Substitutions in a minibinder against myo-inositol 2-dehydrogenase

The target was myo-inositol 2-dehydrogenase / D-chiro-inositol 1-dehydrogenase.

Target sequence: MTKTLKVGTIGTGFVMDLHHIAFGWVRDAEVVAVSSPNNARKFADEHKVEKAYGNYHELLKDKEIDIVDIAIPNDLHCEAVVSAAKAGKHVIIEKPLCVTLEEADKMIEACKKAGVLLMYAEELLFAPKYVRAKVLVDEGAVGVPFLAKQSEEHPGPHMPWFWDVNRSGGGVMLDMGCHSIEYTRWVLGKPKVKSVTAFMGTYVHKEKTKGEDHSYAIIEYEGDKLAMIENSWAKGGGVDDRCEIYGTKGHTRADLLRGSSLLTYSEEGYGYAVEKAGTTKGYTFTMFEEVWNYGFPQEMQHFVDSVLGKVTCMETGEDGREVLKIMYAAYQSAGEGRKIEFPYQPPKVKKPIDLWKKF

Starting binder sequence: SEDERKARMFREAREELAALKELVEDNDLRDFTLEQLFAAMYRLGDLKKDVYPSAREDNKEEAREMVRQIDDMIEMVRNLL

The two are predicted to dock like this:
Amino acid sequence: MTKTLKVGTIGTGFVMDLHHIAFGWVRDAEVVAVSSPNNARKFADEHKVEKAYGNYHELLKDKEIDIVDIAIPNDLHCEAVVSAAKAGKHVIIEKPLCVTLEEADKMIEACKKAGVLLMYAEELLFAPKYVRAKVLVDEGAVGVPFLAKQSEEHPGPHMPWFWDVNRSGGGVMLDMGCHSIEYTRWVLGKPKVKSVTAFMGTYVHKEKTKGEDHSYAIIEYEGDKLAMIENSWAKGGGVDDRCEIYGTKGHTRADLLRGSSLLTYSEEGYGYAVEKAGTTKGYTFTMFEEVWNYGFPQEMQHFVDSVLGKVTCMETGEDGREVLKIMYAAYQSAGEGRKIEFPYQPPKVKKPIDLWKKF
Amino acid sequence: SEDERKARMFREAREELAALKELVEDNDLRDFTLEQLFAAMYRLGDLKKDVYPSAREDNKEEAREMVRQIDDMIEMVRNLL
């Protein structure tokens, strides 16, 4: 019989709802506490969690808790992770890891010093269709992989702080490019980066943000490997998430949410189709397995198993740091209109988007 | 009272567990639609969240066994997803 690990969650935004659903399907763990400045009790009641704290420092003092799962605005990640490490808690941290490489180094060192894990919540590496594509690639189904493409697109973020580049650190590249970079990097075997070329713009949401709402990047890797990523806050019709992997002897493609042949037309609309659909009037792609297909239950089980010593954690603070460095290169490439070559040390700035434009 | 509320909640959890065992263990899950499999997953996850909060000192071991059975059924359904 394995110990049941006790989890405290920090943050009460949309993605934390998905984490709580996911933990309901996770063996050897129980969520026992929630913290948030404003609505912790309400959120805890909605998710059947007994303890609610108005301040995460109070949650961190709770000796029952083994693991903290952190999903808060990006600018708050470093302090929360360092505080959790000092309290002896294993850490699950949402993407992006943080806002600066200096912060990433602090977070990694604090967890190392405390002897706790820093687990980077990149759920796409756990999404069933994307995992299956990776397995096929590793088994040689496409020969030698040389190109990975990934796209995540939707009409815009859930929470107001995403629009404020001083809170977020960037626009859609920072918010969603992290997914595309790490998935493509992972399927290609995490080779060394040779260069990054990127383009960015603000096309639809100029009245809400100074950050980019559409981005495109090409990443060249050692070993003649290429990644192409596209991320957008400017696509209506709900979340669209897809990948393509090409090799010397084949290819594989996955649609995370739109791979179903279920298409619904409703003149008057109906309940729910998919995250950020906006309406169910007209044509919609309905996806009743949405949370599972995102990979949240699988990633949370993996993190619990990592703390129990059953597996080696697949995604760590070091992975999040590498992704952050690639995103810095993407902002600089877009700002200067040129390829950024590696090895790369970004200029010293307060946030990645400062490399794209002066505000 | 708090003990009476917990006892009622725990009894309700036992009843739902019995219903889910009949649904999941007494049927061939390969005959279920994907929608039915996910409906079972949500019921199992919701039930699991009710068990420990409704447990008392005198039924902690039963609560642990209930959670183990729920997790086993989640695994059975998950293996078809």

All structures and binding outcomes described here were computational predictions, and none was measured.

The first trial suggested that R68K, in helix 3 of the binder, would probably leave binding about the same. Neither arginine nor lysine made a lasting contact with the target, and the starting design remained the parent.

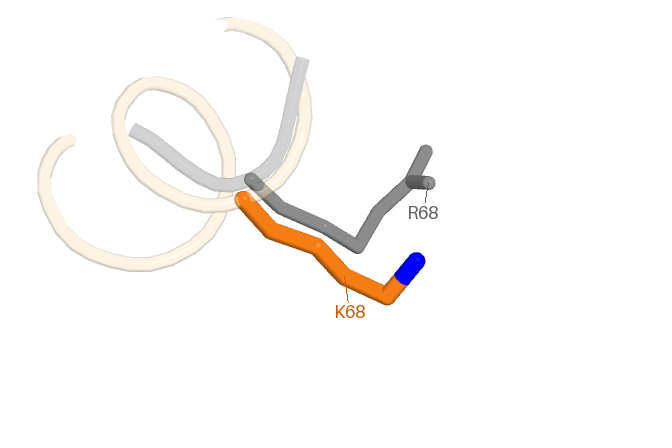
R68K with no target residue near enough to draw; in the close-ups, old side chains are gray, new ones orange and target residues blue. Each close-up shows one of several predicted models, with close polar atoms joined by dashes; the description keeps to bonds found in a majority of the models.

The variant combining L34F in helix 2 with E75L in helix 3 showed poorer predicted binding. L34 had packed against target F288, which the bulkier phenylalanine only grazed, while position 75 remained marginal to target R27. Lost packing may have contributed, but the substitutions were not separated, and neither was kept.

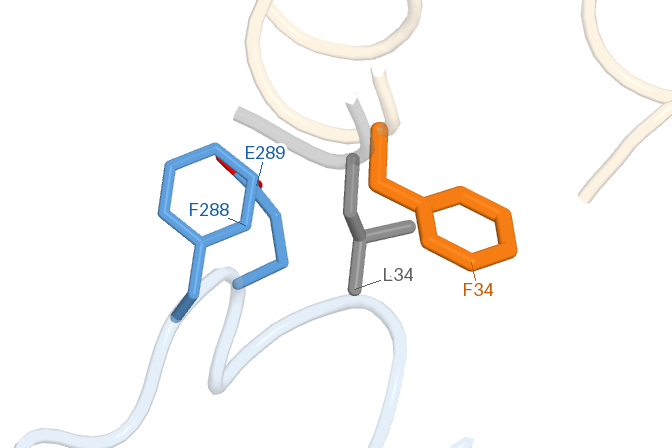
L34F with target F288 and E289.

With G45H in helix 2 and D71S in helix 3, the binder was predicted to bind far more loosely. G45 had lightly touched target G24 and W25, and D71 had packed against target R27 and hydrogen-bonded to it through the backbone. The variant could not be placed reliably, so crowding by the histidine remained only one possible explanation.

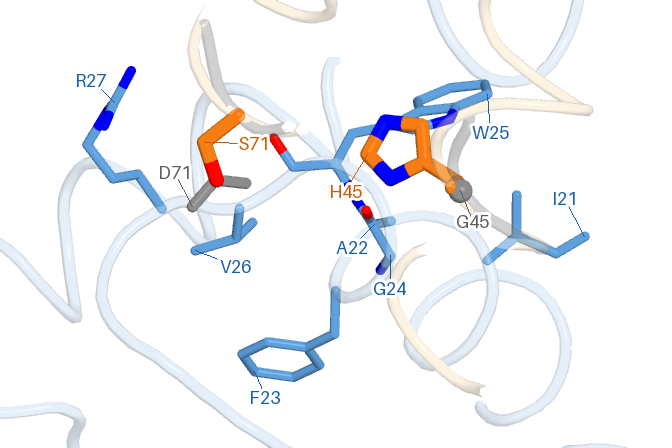
G45H and D71S laid onto the parent's pose, with target residues I21 to R27.

For F38Y in helix 2, the computed verdict was strongly unfavorable. Tyrosine packed against target F288, E289 and W292 just as phenylalanine had, although binder L34 lost F288. The added hydroxyl may have been costly to bury among aromatic rings, but the contacts hardly explained so large an effect.

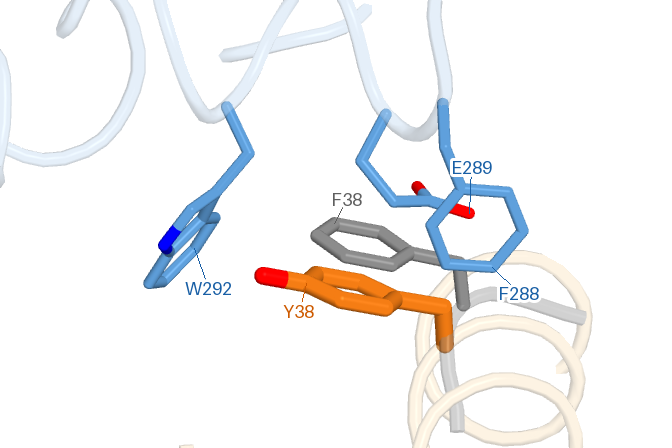
F38Y with target F288, E289 and W292.

Introducing D46A into helix 2 sharply decreased predicted affinity. The aspartate had only brushed target K48, alanine made no persistent contact, and binder R78 gained a hydrogen bond to target Q301. Removing a negative charge near the lysine may have mattered, though these small changes did not account for the size of the loss.

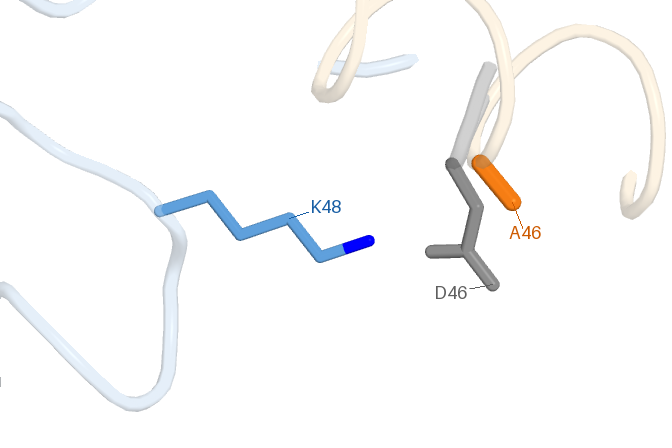
D46A with target K48.

Compared with the parent, F38R was computed to be negative for binding. Arginine retained packing against target E289 but gave up F288 and W292, while binder E35 lost F288 and binder L81 shifted from W292 to E289. Together with the tyrosine result, this suggested that the site preferred a wholly nonpolar ring.

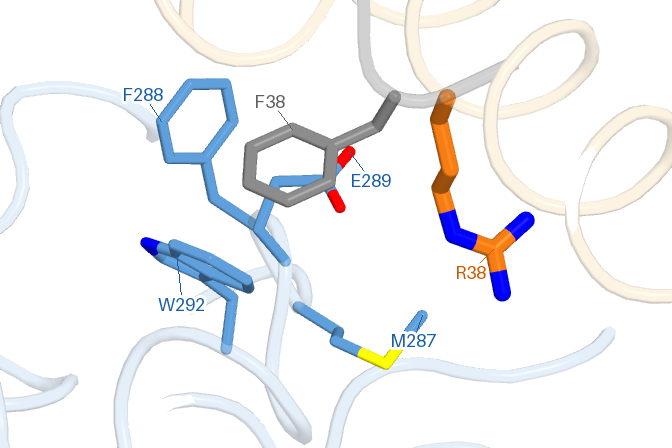
F38R with target M287, F288, E289 and W292.

Making L81E at the binder's C-terminus would probably compromise binding. Glutamate still packed against target W292, and binder D46 gained a salt bridge to target K48. A carboxylate was presumably a poorer partner than leucine for the tryptophan ring, and the parent again stayed unchanged.

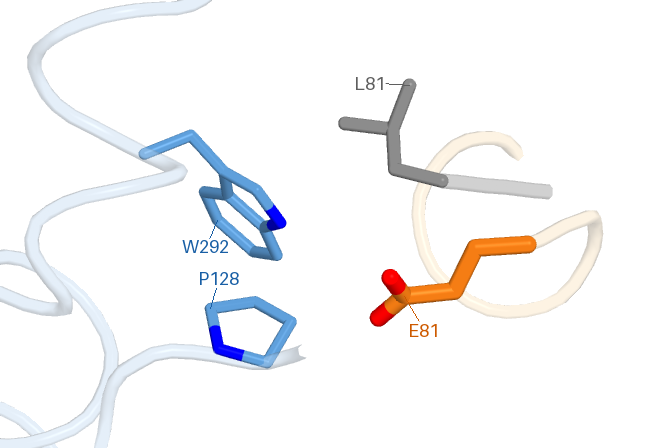
L81E with target P128 and W292.

The variant carrying E35R in helix 2 and D72E in helix 3 showed much poorer predicted binding. Position 35 went from packing against target F288 to scarcely reaching it, and the longer acid at 72 lost the salt bridge to target R27. Binder D71 also lost its hydrogen bond to R27, binder I74 left target W25, and binder R78 approached the like charge of R27. The damage could not be assigned to either substitution alone.

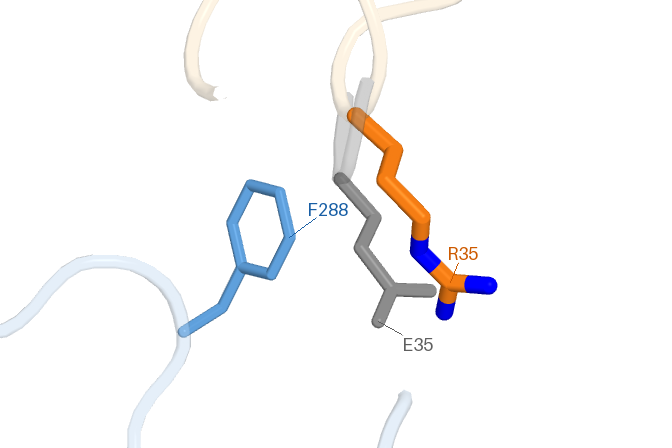
E35R with target F288.

With Y52R in helix 2, the binder was predicted to bind more tightly. Tyrosine had simply packed against target E30, whereas arginine packed against E30 and V32 and formed salt bridges with E30 and E64. Binder K48 also gained packing and a hydrogen bond at target G24. Pairing with the two acids apparently outweighed the nearby positive charge of target K6 and the loss of binder L34's packing on F288. This variant became the parent.

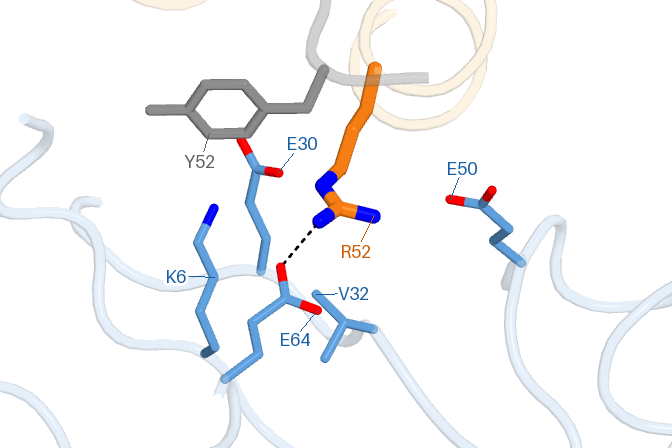
Y52R with target K6, E30, V32, E50 and E64.

For binder K48R in helix 2, the modelled verdict was unfavorable. Lysine had hydrogen-bonded to the backbone of target G24 and V26 and packed against G24, while arginine bonded to V26 and A29 and abandoned G24. Binder L34 regained F288, but binder Y42 lost target I21. The slimmer lysine seemed to fit this stretch of backbone better and was retained.

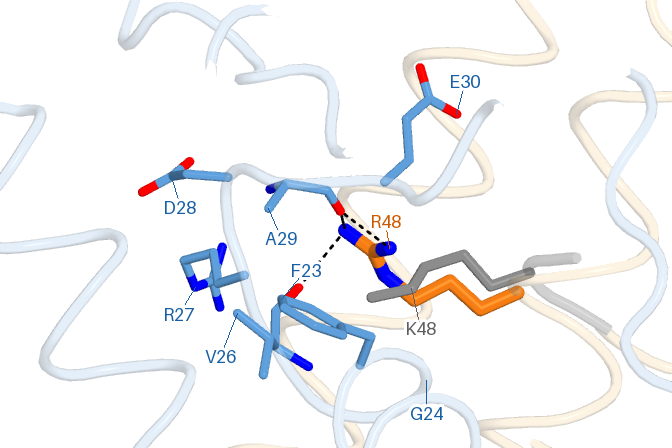
Binder K48R with target F23, G24 and V26 to E30.

Introducing P53Y into helix 2 increased predicted affinity. Proline had made no stable contact, but tyrosine packed against target K48, V49 and E50. K6 in binder helix 1 gained a salt bridge to target E50, although binder Y42 lost a hydrogen bond to E289. The ring probably helped by covering unused surface, and removing proline may also have favored the helix. P53Y joined Y52R in the parent.

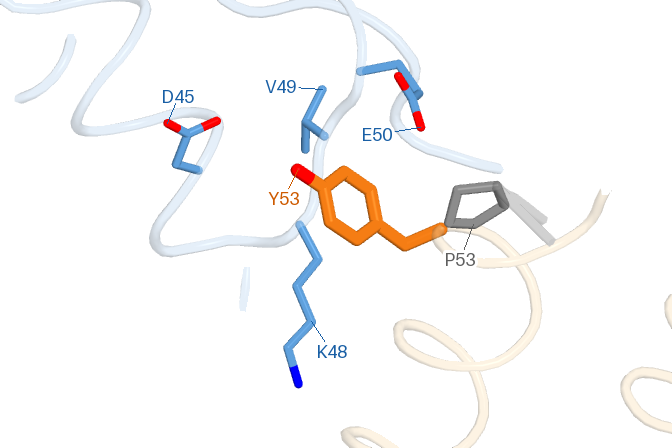
P53Y with target D45, K48, V49 and E50.

Against this parent, L34E with K48R, both in helix 2, was computed to weaken binding. Position 34 lost its faint contact with target E289. Arginine hydrogen-bonded to the backbone of target F23, G24 and V26 but no longer packed against G24. Binder D71 and D72 released target R27, while binder E75 paired with it and binder Y42 regained E289. The individual costs were unresolved, and both substitutions were discarded.

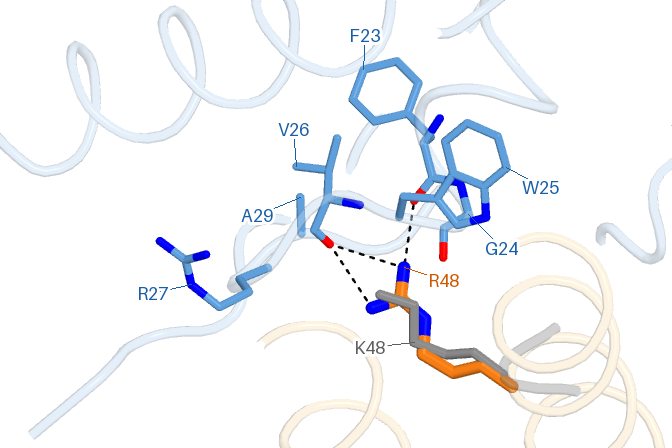
Binder K48R with target F23 to R27 and A29.

Combining K49M in helix 2 with L81F at the C-terminus would probably impair binding. Methionine still packed against target K48 but could not reproduce the lysine's hydrogen bond to the backbone of target H20. Phenylalanine, like leucine, rested on target W292. The missing hydrogen bond was a plausible cause, though it was not tested alone.

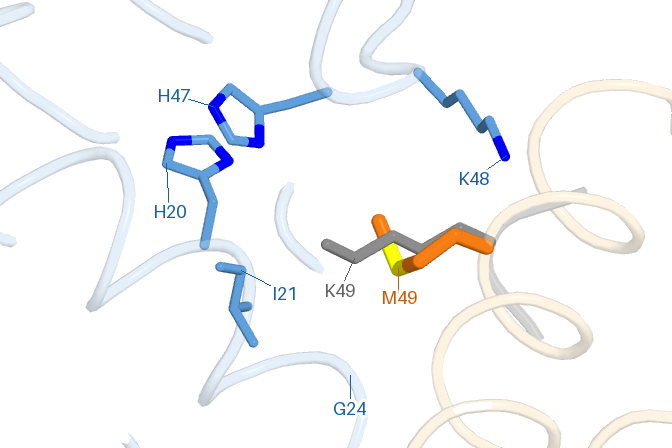
K49M with target H20, I21, G24, H47 and K48.

The D71L variant showed weaker predicted binding. In helix 3, leucine preserved both the packing and the backbone hydrogen bond with target R27, and binder K48 added a bond to the backbone of target F23. The contacts therefore did not explain the loss, though an acid may have suited the neighboring arginine better.

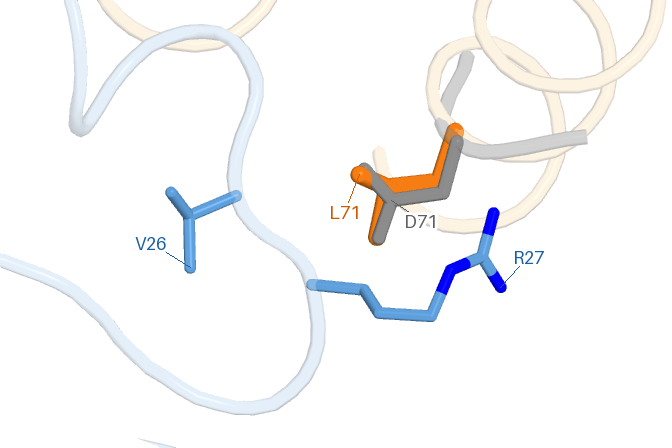
D71L with target V26 and R27.

With M41F and K49W in helix 2, the binder was expected to bind much more loosely. F41 kept methionine's contacts with target W25 and added W292. W49 spread across target H20, G24, V31, H47, K48 and V49 but lost the hydrogen bond to H20. Binder K48 was also parted from G24, and binder D50 stopped packing against target K48. The added bulk, from either or both rings, may have displaced more useful interactions.

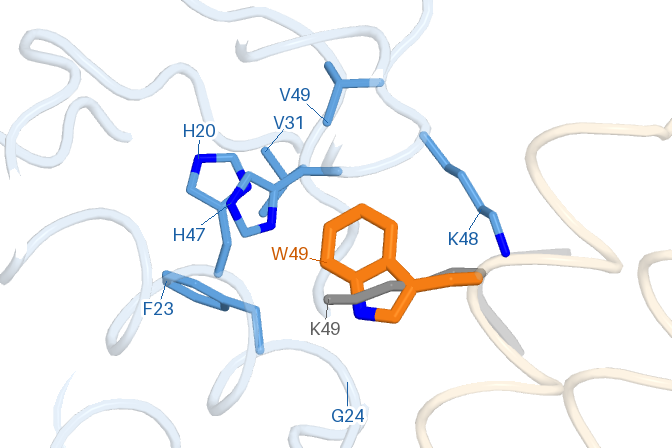
K49W with target H20, F23, G24, V31 and H47 to V49.

For binder K48R alone, now on the parent containing Y52R and P53Y, the predicted verdict was again unfavorable. Arginine bonded to the backbone of target F23, G24 and V26, yet lost the packing against G24, as in every trial with this substitution. Binder D71 lost target R27, and binder K6 lost target E50. Binder E75 paired with R27, but binder R78 drew close to that same positive charge. An extra hydrogen bond apparently did not compensate for a poorer fit.

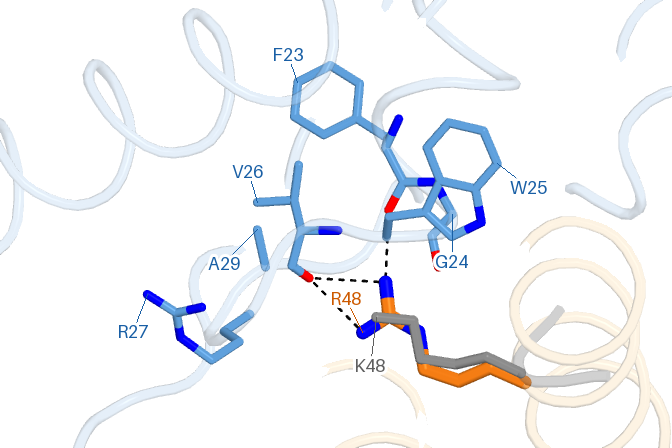
Binder K48R with target F23 to R27 and A29.

Introducing D50S in helix 2 and R78Q in helix 3 increased predicted affinity. S50 hydrogen-bonded to target K48 in place of the aspartate's packing and salt bridge, and binder D46 took up a salt bridge with that lysine. Q78 kept the packing against target W292 but lost arginine's hydrogen bond to the backbone of W25, while binder Y42 regained packing and a hydrogen bond with target E289. Removing a positive charge near target R27 may have helped, but neither substitution could be credited alone. Both were kept.

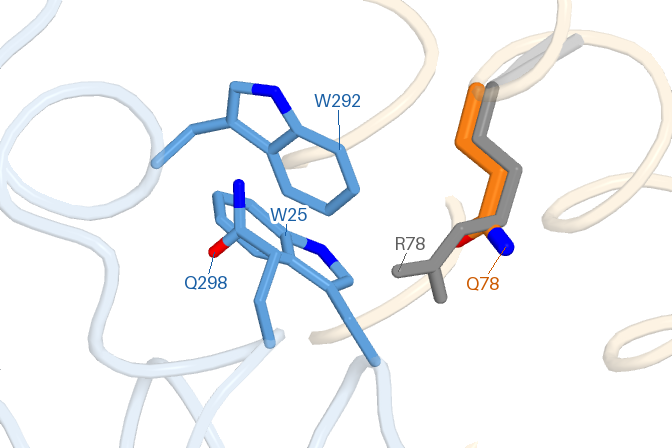
R78Q with target W25, W292 and Q298.

The best design thus carried D50S, Y52R, P53Y and R78Q. It had a confidently modelled interface and was predicted to bind far better than the starting design.

Final binder sequence: SEDERKARMFREAREELAALKELVEDNDLRDFTLEQLFAAMYRLGDLKKSVRYSAREDNKEEAREMVRQIDDMIEMVQNLL

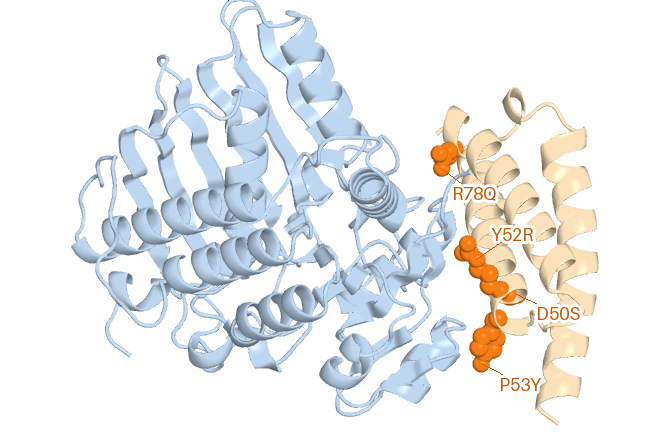
The final complex, with the target pale blue, the binder pale orange and the side chains that differ from the start as orange spheres.

Overall, the predictions favored nonpolar packing against target W25, F288 and W292, supplied by binder L34, F38, M41, I74 and L81 and flanked by Y42. They favored lysines at binder positions 48 and 49 to hydrogen-bond to the target backbone at H20, G24 and V26. Acids at binder positions 71, 72 and 75 complemented target R27, and one at 46 complemented target K48. The clearest gains came from arginine at 52, facing target E30, and tyrosine at 53, lying on target K48 and V49, while neutral polar residues at 50 and 78 were favored as a pair.

The predictions argued against tyrosine or arginine at binder position 38, arginine at 48, glutamate at 81, and removal of the acid at 46 or 71. Bulkier residues at 41, 45 and 49 were also disfavored, although these were tested only in combinations. Added contacts did not reliably improve predicted binding, particularly when existing ones were disturbed.